# Side-chain edits to a nanobody against a Treponema phosphoesterase

The site on this phosphoesterase from Treponema sp. is largely nonpolar, with a few charged and polar groups among its aliphatic and aromatic side chains. A binder has to cover that uneven surface while satisfying the backbone groups it buries. All structures and binding outcomes here are computed, with no affinity measurement behind them.

Target sequence: MNTFKQNYLTNLIGTQEAVDSLANMEKARLLVVSDSHGNFNSLKTIVQEFGSECDGMIFCGDGIEDIARLVEIAESVPPVLGVVEGNNDPDTYPINDECIKVPLSCSLIAAGHNVFFTHGHRYSLYEGLDGMKEVASNIGCDAVLFGHTHVCFSALTSGNIFVLNPGSCSRPRQGQPSVFAILEVEKGKGYNDAVFYQVVPGERKTFVPELVIF

Starting nanobody: EVQLVESGGGLVQPGGSLRLSCAASGVTGRIIAAGWFRQAPGKGREFVATHLDYLGFVRTNYADSVKGRFTISRDNAGNSVYLQMNSLRAEDTAVYYCLFTALAPGGSPGVYKYWGQGTQVTVSS

Structure prediction before any mutation:
């Protein structure tokens, strides 16, 4: 259940109690979605199936209008919601009676892990991941979640920075399915691999990220 | 126009070696993976080996059937991929296809896949 009220200290959408609870859990499950590009039905399908099982949701950009519509199913939305501005998003957006800020980057703490997320469009991604990783490291984050490329990916990289791109939940490329990720984090432990899923109504079908490339 | 040029196939005795090469030209965008697949007569195309370079994160993977015998590599520029095949067996007989995967250039997110025409490898005494 989410209140759809933005926390002015963190820019996160949820109560301060929910944000604090997420930060202090022993184990947390994060729903990571990106690049819905106006396809609310795909986003709705994901949130209805997985949302109540997750402690937080991170949206890595390019679909703030779809995120705003999640108020229609607020009972299914995780109690903490983080959103960032993609290259096709405005920097503010109305949700209910309030205009929320849609920041270029944001962070949250889940089970003691400081997680940085951004869309990635303001970085020179084709020159590599180092720009985003450097920003994350400088602010004490141990993970980088991003979107923009529509290419799902996860790995523990150099410097012990976990990197995750959930792919696009609505605009796959070259015959790839629409995808999203579930990331479980555990206090005092390193990152495990994320689990990727295809967007299939009424079915939990996993996806192997290497298949995007092959 | 993208062109892939495969070479190095042929006939070899069991236990022998071959080195396959595939050179890509005309790819616009960041190449993030290159690899080899094969198709034996009457069978589907199967994964052999890949070299991933996802925005600087590098990883190689091999099918269980070729681990320890085959080695994938890339040139420094990343436009060519190679497959060193050692200790060849009759079951390695197949048409080998190279694959390059690139991120689209700046205006289009996603990937483009480029397949080679195939090169025959025959392992026979």
């Amino acid at each position: 259940m989410n209140t759809f009220k933005q926390n002015y200290l963190t820019n996160l959408i949820g109560t301060q109690e929910a944000v604090d609870s997420l930060a202090n859990m022993e184990k947390a499950r994060l729903l990571v979605v990106s690049d819905s590009h106006g396809n609310f039905n795909s986003l709705k399908t994901i949130v209805q199936e997985f949302g109540s099982e997750c402690d937080g949701m991170i949206f890595c950009g390019d679909g703030i209008e779809d995120i705003a519509r999640l108020v229609e199913i607020a009972e299914s939305v995780p109690p903490v919601l983080g959103v960032v501005e993609g290259n096709n998003d405005p920097d503010t957006y109305p949700i209910n009676d309030e205009c929320i800020k849609v920041p270029l980057s944001c962070s949250l703490i889940a089970a003691g892990h400081n997680v940085f997320f951004t869309h990635g469009h303001r970085y020179s991604l084709y020159e590599g991941l180092d720009g985003m990783k450097e920003v994350a490291s400088n602010i004490g984050c141990d993970a980088v979640l991003f979107g923009h490329t529509h290419v799902c990916f996860s790995a523990l990289t150099s410097g012990n920075i976990f990197v995750l791109n959930p792919g696009s939940c609505s605009r796959p490329r070259q015959g790839q399915p629409s995808v999203f990720a579930i990331l479980e984090v555990e206090k005092g432990k390193g990152y495990n691999d994320a689990v990727f899923y295809q967007v299939v109504p009424g079915e939990r079908k996993t996806f192997v990220p290497e298949l995007v490339i092959f | 126009e993208v062109q892939l040029v495969e070479s190095g196939g042929g006939l070899v005795q069991p236990g022998g070696s071959l080195r396959l090469s595939c050179a890509a030209s005309g790819v616009t965008g960041r190449i993030i993976a290159a690899g080899w697949f094969r198709q034996a007569p009457g069978k589907g195309r199967e994964f052999v080996a890949t070299h991933l370079d996802y925005l600087g994160f590098v990883r190689t993977n091999y099918a269980d059937s070729v681990k320890g015998r085959f080695t994938i590599s890339r040139d420094n520029a990343g436009n060519s991929v190679y497959l060193q095949m050692n200790s060849l067996r009759a079951e390695d007989t197949a048409v080998y296809y190279c694959l390059f995967t690139a991120l689209a250039p700046g205006g289009s997110p996603g990937v483009y896949k480029y397949w080679g025409q195939g090169t025959q490898v025959t392992v026979s005494s």

Numbering is sequential along each chain, not an antibody scheme. Below, residues numbered 125 or higher are the target's, and the rest are the binder's.

## Trial 1. Position 52

Isoleucine goes in place of Leu52, a CDR2 residue resting against target Ile213. In a word, predicted binding is worse, and the starting design remains the current lead. The variant has no reliable pose. Moving the branch next to the backbone may spoil the fit despite equal size.

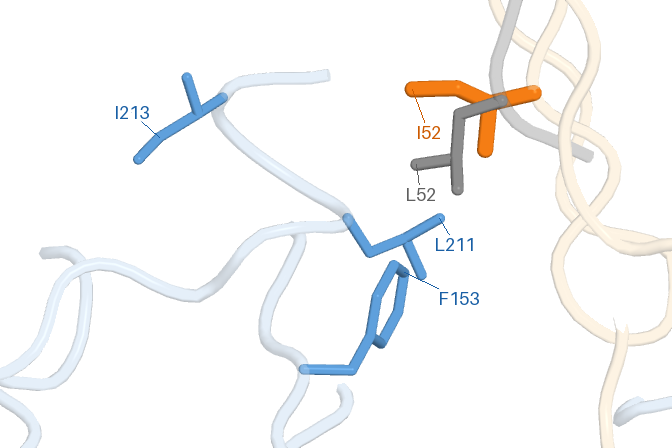
Isoleucine in place of Leu52 near target Phe153, Leu211 and Ile213, with the old side chain gray, the new one orange and target residues blue. In every panel, a dashed line is a polar contact in that particular model; only those that persist from model to model count as bonds in the text.

## Trial 2. Position 101

Arginine goes in place of CDR3 Thr101, which packs against target Ile213 and hydrogen-bonds to its backbone. With this edit, the modelled binder appears to bind far less tightly. No dependable complex emerges; a long, charged chain probably cannot fit this close to the target backbone.

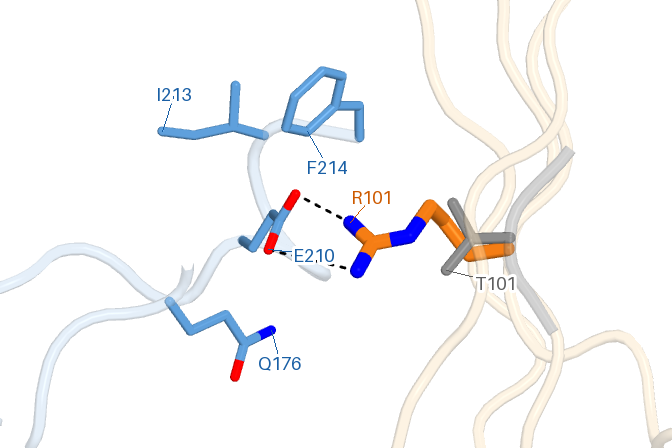
Arginine in place of Thr101, with target Gln176, Glu210, Ile213 and Phe214.

## Trial 3. Positions 33, 55 and 106

This trial puts isoleucine in place of Ala33 (CDR1), threonine in place of Leu55 (CDR2) and serine in place of Gly106 (CDR3). Ala33 contacts target Phe214, and Gly106 grazes Tyr126. Leu55 lies against Leu125, Gly128 and Leu129, sharing a backbone hydrogen bond with the last.

Against the current lead, the variant is predicted to bind much more weakly. Its pose is uncertain. Crowding at 33 or lost nonpolar contact at 55 could contribute, but the edits cannot be separated.

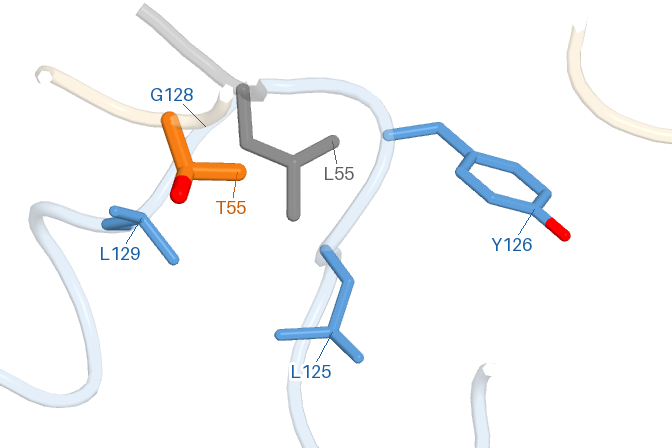
Threonine in place of Leu55, overlaid on the earlier design's pose, with target Leu125, Tyr126, Gly128 and Leu129.

## Trial 4. Position 55

Tyrosine goes in place of Leu55, on that same patch of target leucines. Introduced alone, it is a large setback for predicted binding. No convincing pose results, suggesting that the patch suits leucine's shape better than a rigid ring tipped with a hydroxyl.

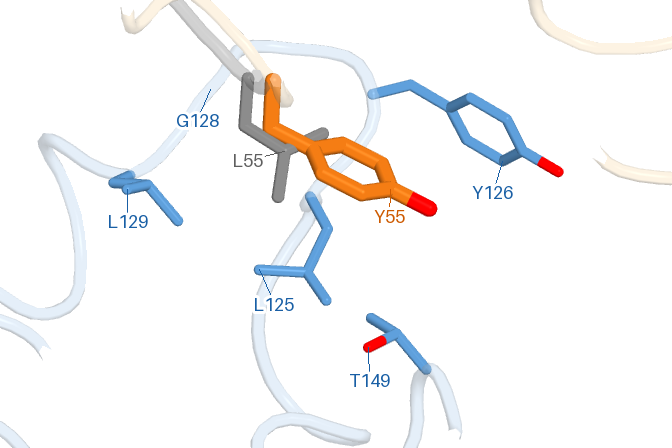
Tyrosine in place of Leu55, with target Leu125, Tyr126, Gly128, Leu129 and Thr149.

## Trial 5. Position 111

Arginine goes in place of CDR3 Val111, which contacts target Val151. The edit severely impairs computed binding and leaves the pose unresolved. It plausibly forces bulk and positive charge into a nonpolar contact near the target's own Arg173.

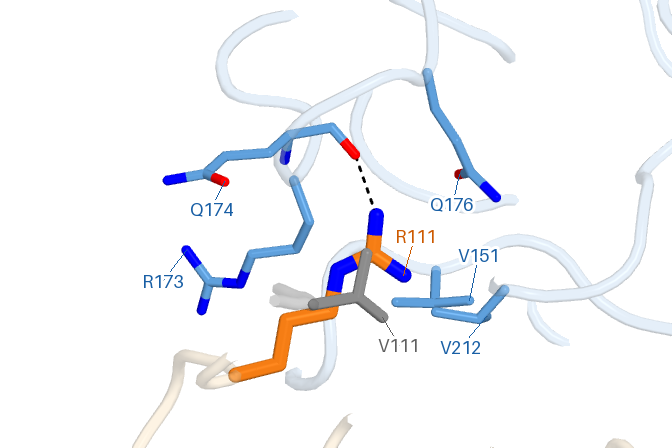
Arginine in place of Val111, with target Val151, Arg173, Gln174, Gln176 and Val212.

## Trial 6. Positions 54, 55 and 104

The edits are tryptophan in place of Tyr54, alanine in place of Leu55 and serine in place of Ala104. In CDR2, Tyr54 meets target Phe146, Val151 and Phe153, while Leu55 covers the leucine patch; CDR3 Ala104 only brushes Tyr126.

The predicted outcome is far worse, with no trustworthy pose. Tryptophan may be too large and alanine too short, although neither is tested alone.

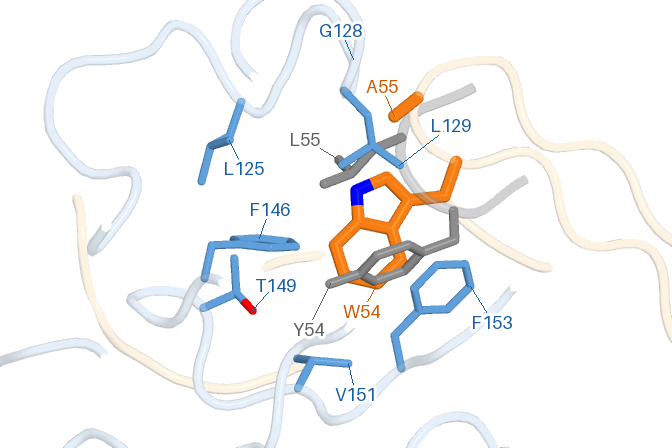
Tryptophan in place of Tyr54 and alanine in place of Leu55, overlaid on the earlier design's pose, with target Leu125, Leu129, Phe146, Val151 and Phe153.

## Trial 7. Positions 30, 105 and 112

The edits are serine in place of Arg30 (CDR1), and leucine in place of Pro105 and aspartate in place of Tyr112 (both CDR3). Arg30 contacts target Tyr126 and hydrogen-bonds to its backbone, Pro105 skims that tyrosine, and Tyr112 has no consistent partner.

With these edits, the modelled binder appears to bind more tightly, and it becomes the current lead. Ser30 keeps the Tyr126 contact without the hydrogen bond, Leu105 packs against Tyr126 and Thr149, and Asp112 forms a salt bridge with Arg173. Binder Leu103 also reaches Thr149, and the Ser108 backbone hydrogen-bonds to Arg173. Added packing and charge pairing probably help, but credit belongs to the set.

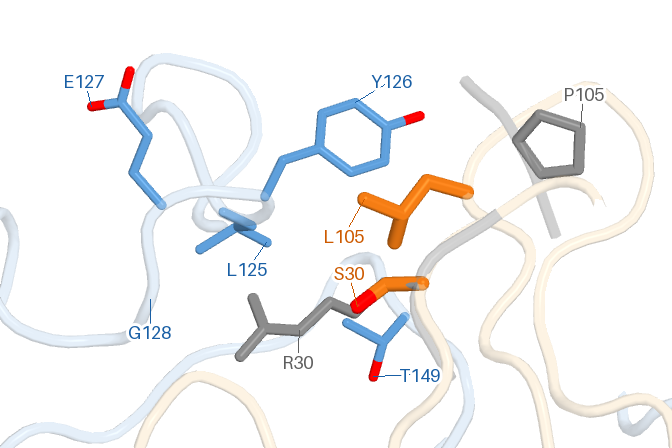
Serine in place of Arg30 and leucine in place of Pro105, with target Leu125, Tyr126, Glu127, Gly128 and Thr149.

## Trial 8. Positions 54, 108 and 109

This trial puts valine in place of Tyr54, tyrosine in place of Ser108 and tyrosine in place of Pro109. Tyr54 touches target Phe146 and Phe153. In CDR3, the Ser108 backbone bonds to Arg173, and Pro109 rests on Thr149 and His150.

Compared with the current lead, the variant is expected to bind far more weakly. It has no settled pose. Lost aromatic packing and a crowded CDR3 are both possible causes.

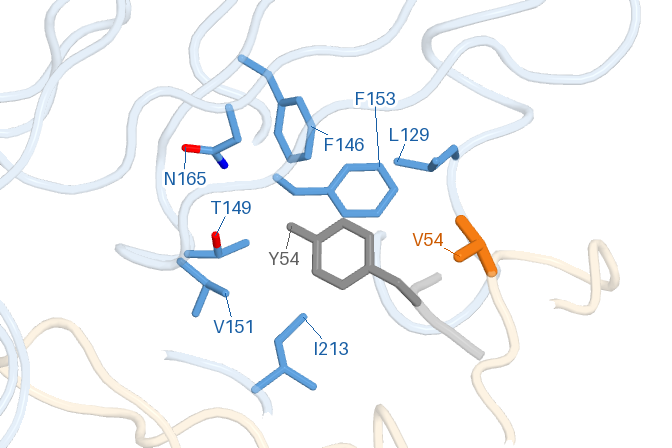
Valine in place of Tyr54, overlaid on the earlier design's pose, with target Leu129, Phe146, Val151 and Phe153.

## Trial 9. Position 101

Serine goes in place of Thr101, the hydrogen-bond partner of the target's Ile213 backbone. The edit is an improvement for predicted binding and is carried forward. Ser101 retains both the bond and the packing, and binder Val111 and Lys113 gain contact with Ile213. Removing a methyl may let the loop settle closer, consistent with the poor showing of arginine here.

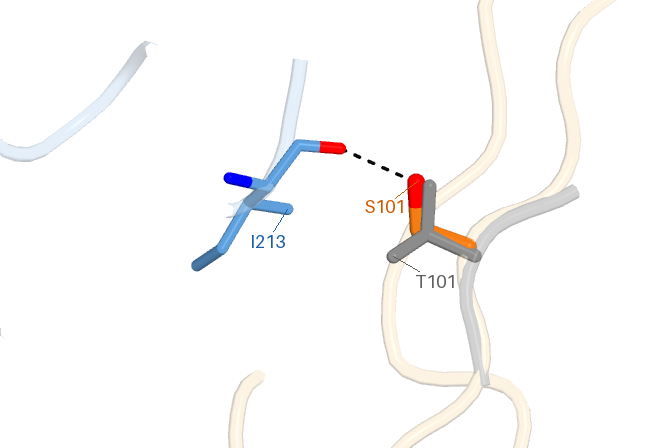
Serine in place of Thr101, with target Ile213.

## Trial 10. Position 32

Leucine goes in place of CDR1 Ile32, which lies against target Ile213. The edit greatly impairs computed binding. Leu32 contacts Val151 instead, as does binder Tyr54, and Ala33 meets Ile213. Meanwhile Leu52 loses Phe214, Val111 loses Val212, and Lys113 loses its hydrogen bond to the Leu211 backbone. The altered branching seems to loosen the hold on the target's C-terminal segment.

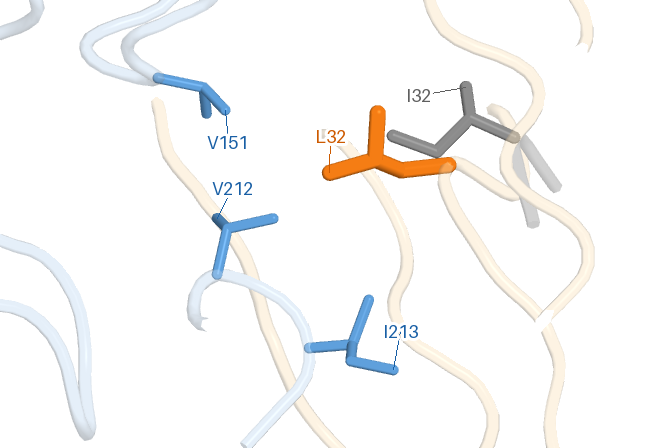
Leucine in place of Ile32, with target Val151, Val212 and Ile213.

## Trial 11. Positions 50, 101 and 103

The edits are glycine in place of Thr50 (CDR2), arginine in place of Ser101 and lysine in place of Leu103 (CDR3). The old residues contact target Phe214, Ile213 and Thr149, respectively, with Ser101 also supplying its hydrogen bond.

Predicted binding is much worse, and no credible pose is found. Arg101 may suffice to explain this, given trial 2, so little follows about the other edits.

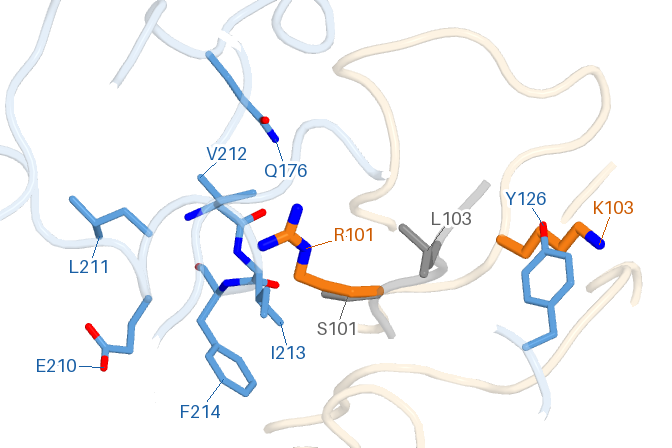
Arginine in place of Ser101 and lysine in place of Leu103, overlaid on the earlier design's pose, with target Tyr126, Gln176 and Glu210 through Phe214.

## Trial 12. Position 52

Isoleucine goes in place of Leu52, which in the current lead touches both target Ile213 and Phe214. With this edit, the modelled binder appears to bind far less tightly. Ile52 makes no lasting contact, and Val111 loses Ile213, although framework Phe37 gains Phe214. Together with trial 1, this suggests that leucine's more distant branch is needed to reach the target.

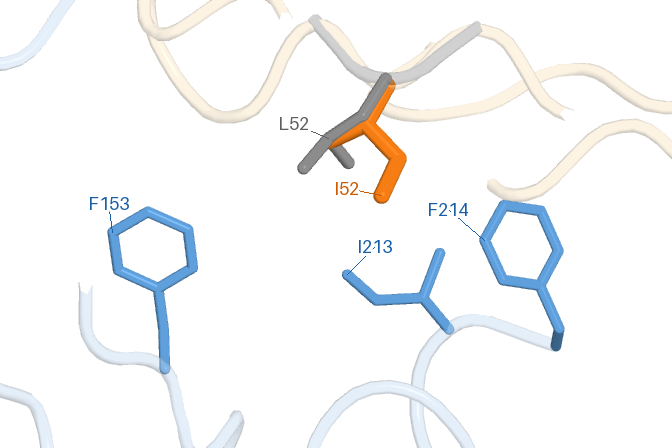
Isoleucine in place of Leu52, with target Phe153, Ile213 and Phe214.

## Trial 13. Position 113

Tyrosine goes in place of CDR3 Lys113, which lies along target Ile213 and Phe214 and hydrogen-bonds to the backbones of Leu211 and Phe214. The variant is predicted to bind more weakly than the current lead.

Tyr113 hydrogen-bonds to Gln176 and the Val212 backbone and contacts Val212 and Phe214. Binder Phe37 gains Phe214 and Arg59 pairs with Glu210, but Leu52 loses Phe214 and Val111 loses Val212 and Ile213. The new contacts apparently do not repay the disturbed packing.

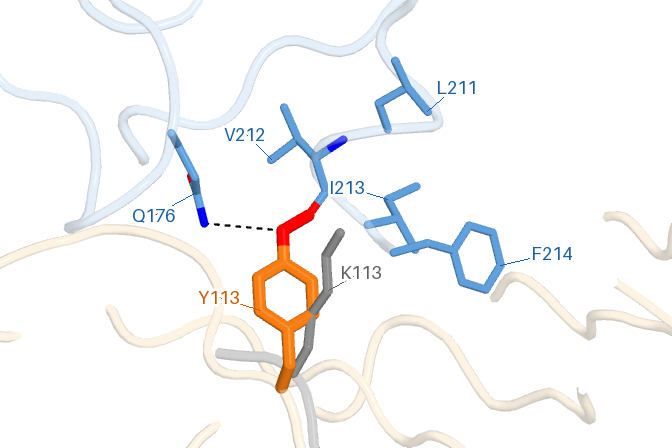
Tyrosine in place of Lys113, with target Gln176 and Leu211 through Phe214.

## Trial 14. Position 110

Asparagine goes in place of CDR3 Gly110, whose backbone hydrogen-bonds to that of target Thr149. The edit is a large setback for predicted binding, and the complex cannot be placed reliably. So close an approach between backbones may leave no room for a side chain.

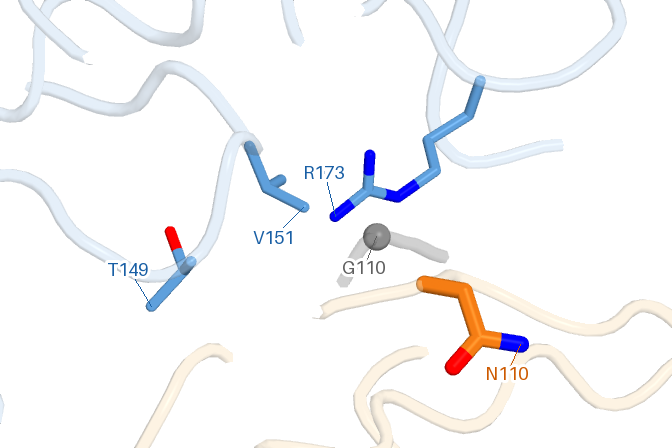
Asparagine in place of Gly110, with target Thr149, Val151 and Arg173.

## Trial 15. Position 33

Glycine goes in place of Ala33, which contacts target Phe214. The edit improves computed binding and is kept. Gly33 only grazes Ile213 and Phe214, while binder Tyr54 gains contact with Leu129. The contacts do not clearly explain the gain, though extra room may ease seating.

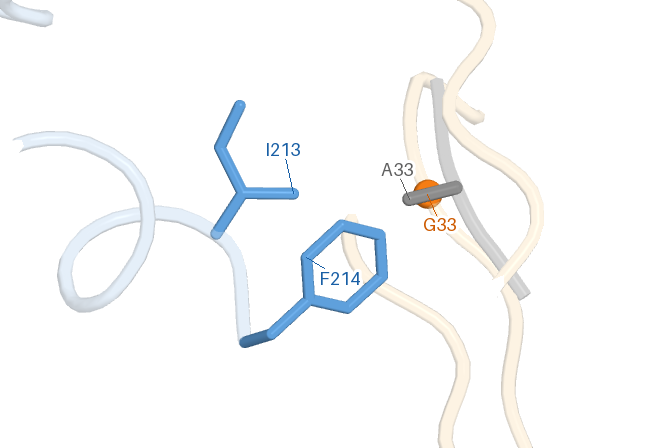
Glycine in place of Ala33, with target Ile213 and Phe214.

## The resulting design

The best design carries Ser30, Gly33, Ser101, Leu105 and Asp112. It is predicted to bind far better than the starting nanobody, through a confidently modelled interface.

Final sequence: EVQLVESGGGLVQPGGSLRLSCAASGVTGSIIGAGWFRQAPGKGREFVATHLDYLGFVRTNYADSVKGRFTISRDNAGNSVYLQMNSLRAEDTAVYYCLFSALALGGSPGVDKYWGQGTQVTVSS

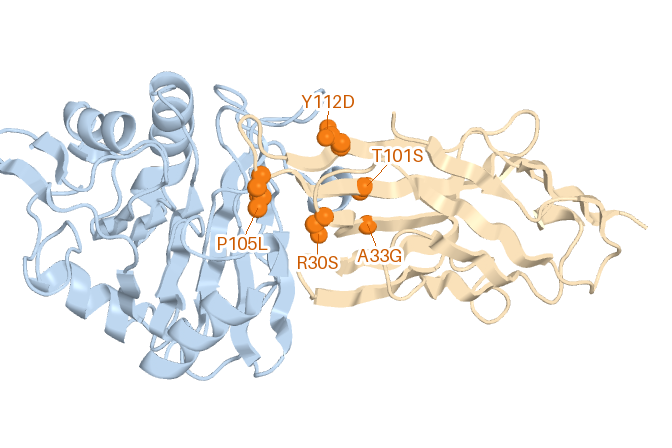
The final complex, with the target pale blue, the binder pale orange and side chains differing from the start as orange spheres.

## What this target wants

The predictions favor a closely shaped cradle for target Ile213 and Phe214. Binder Ile32, Leu52 and Val111 provide aliphatic packing, supported by Thr50 and Leu99. Small residues suit positions 33 and 101, with Ser101 and Lys113 hydrogen-bonding to the target backbone.

In CDR2, they favor Leu55 against target Leu125 and Leu129. Aromatic Tyr54 and Phe57 flank Phe153, though neither is tested alone. In CDR3, Gly110 allows backbone pairing with Thr149, while nonpolar Leu105 on Tyr126 and acidic Asp112 at Arg173 are supported only as a set with Ser30.

The predictions argue against arginine at 101 or 111, tyrosine at 55 or 113, and asparagine at 110. Even exchanging leucine and isoleucine at 32 or 52 is costly, so side-chain shape appears to matter here as well as hydrophobicity.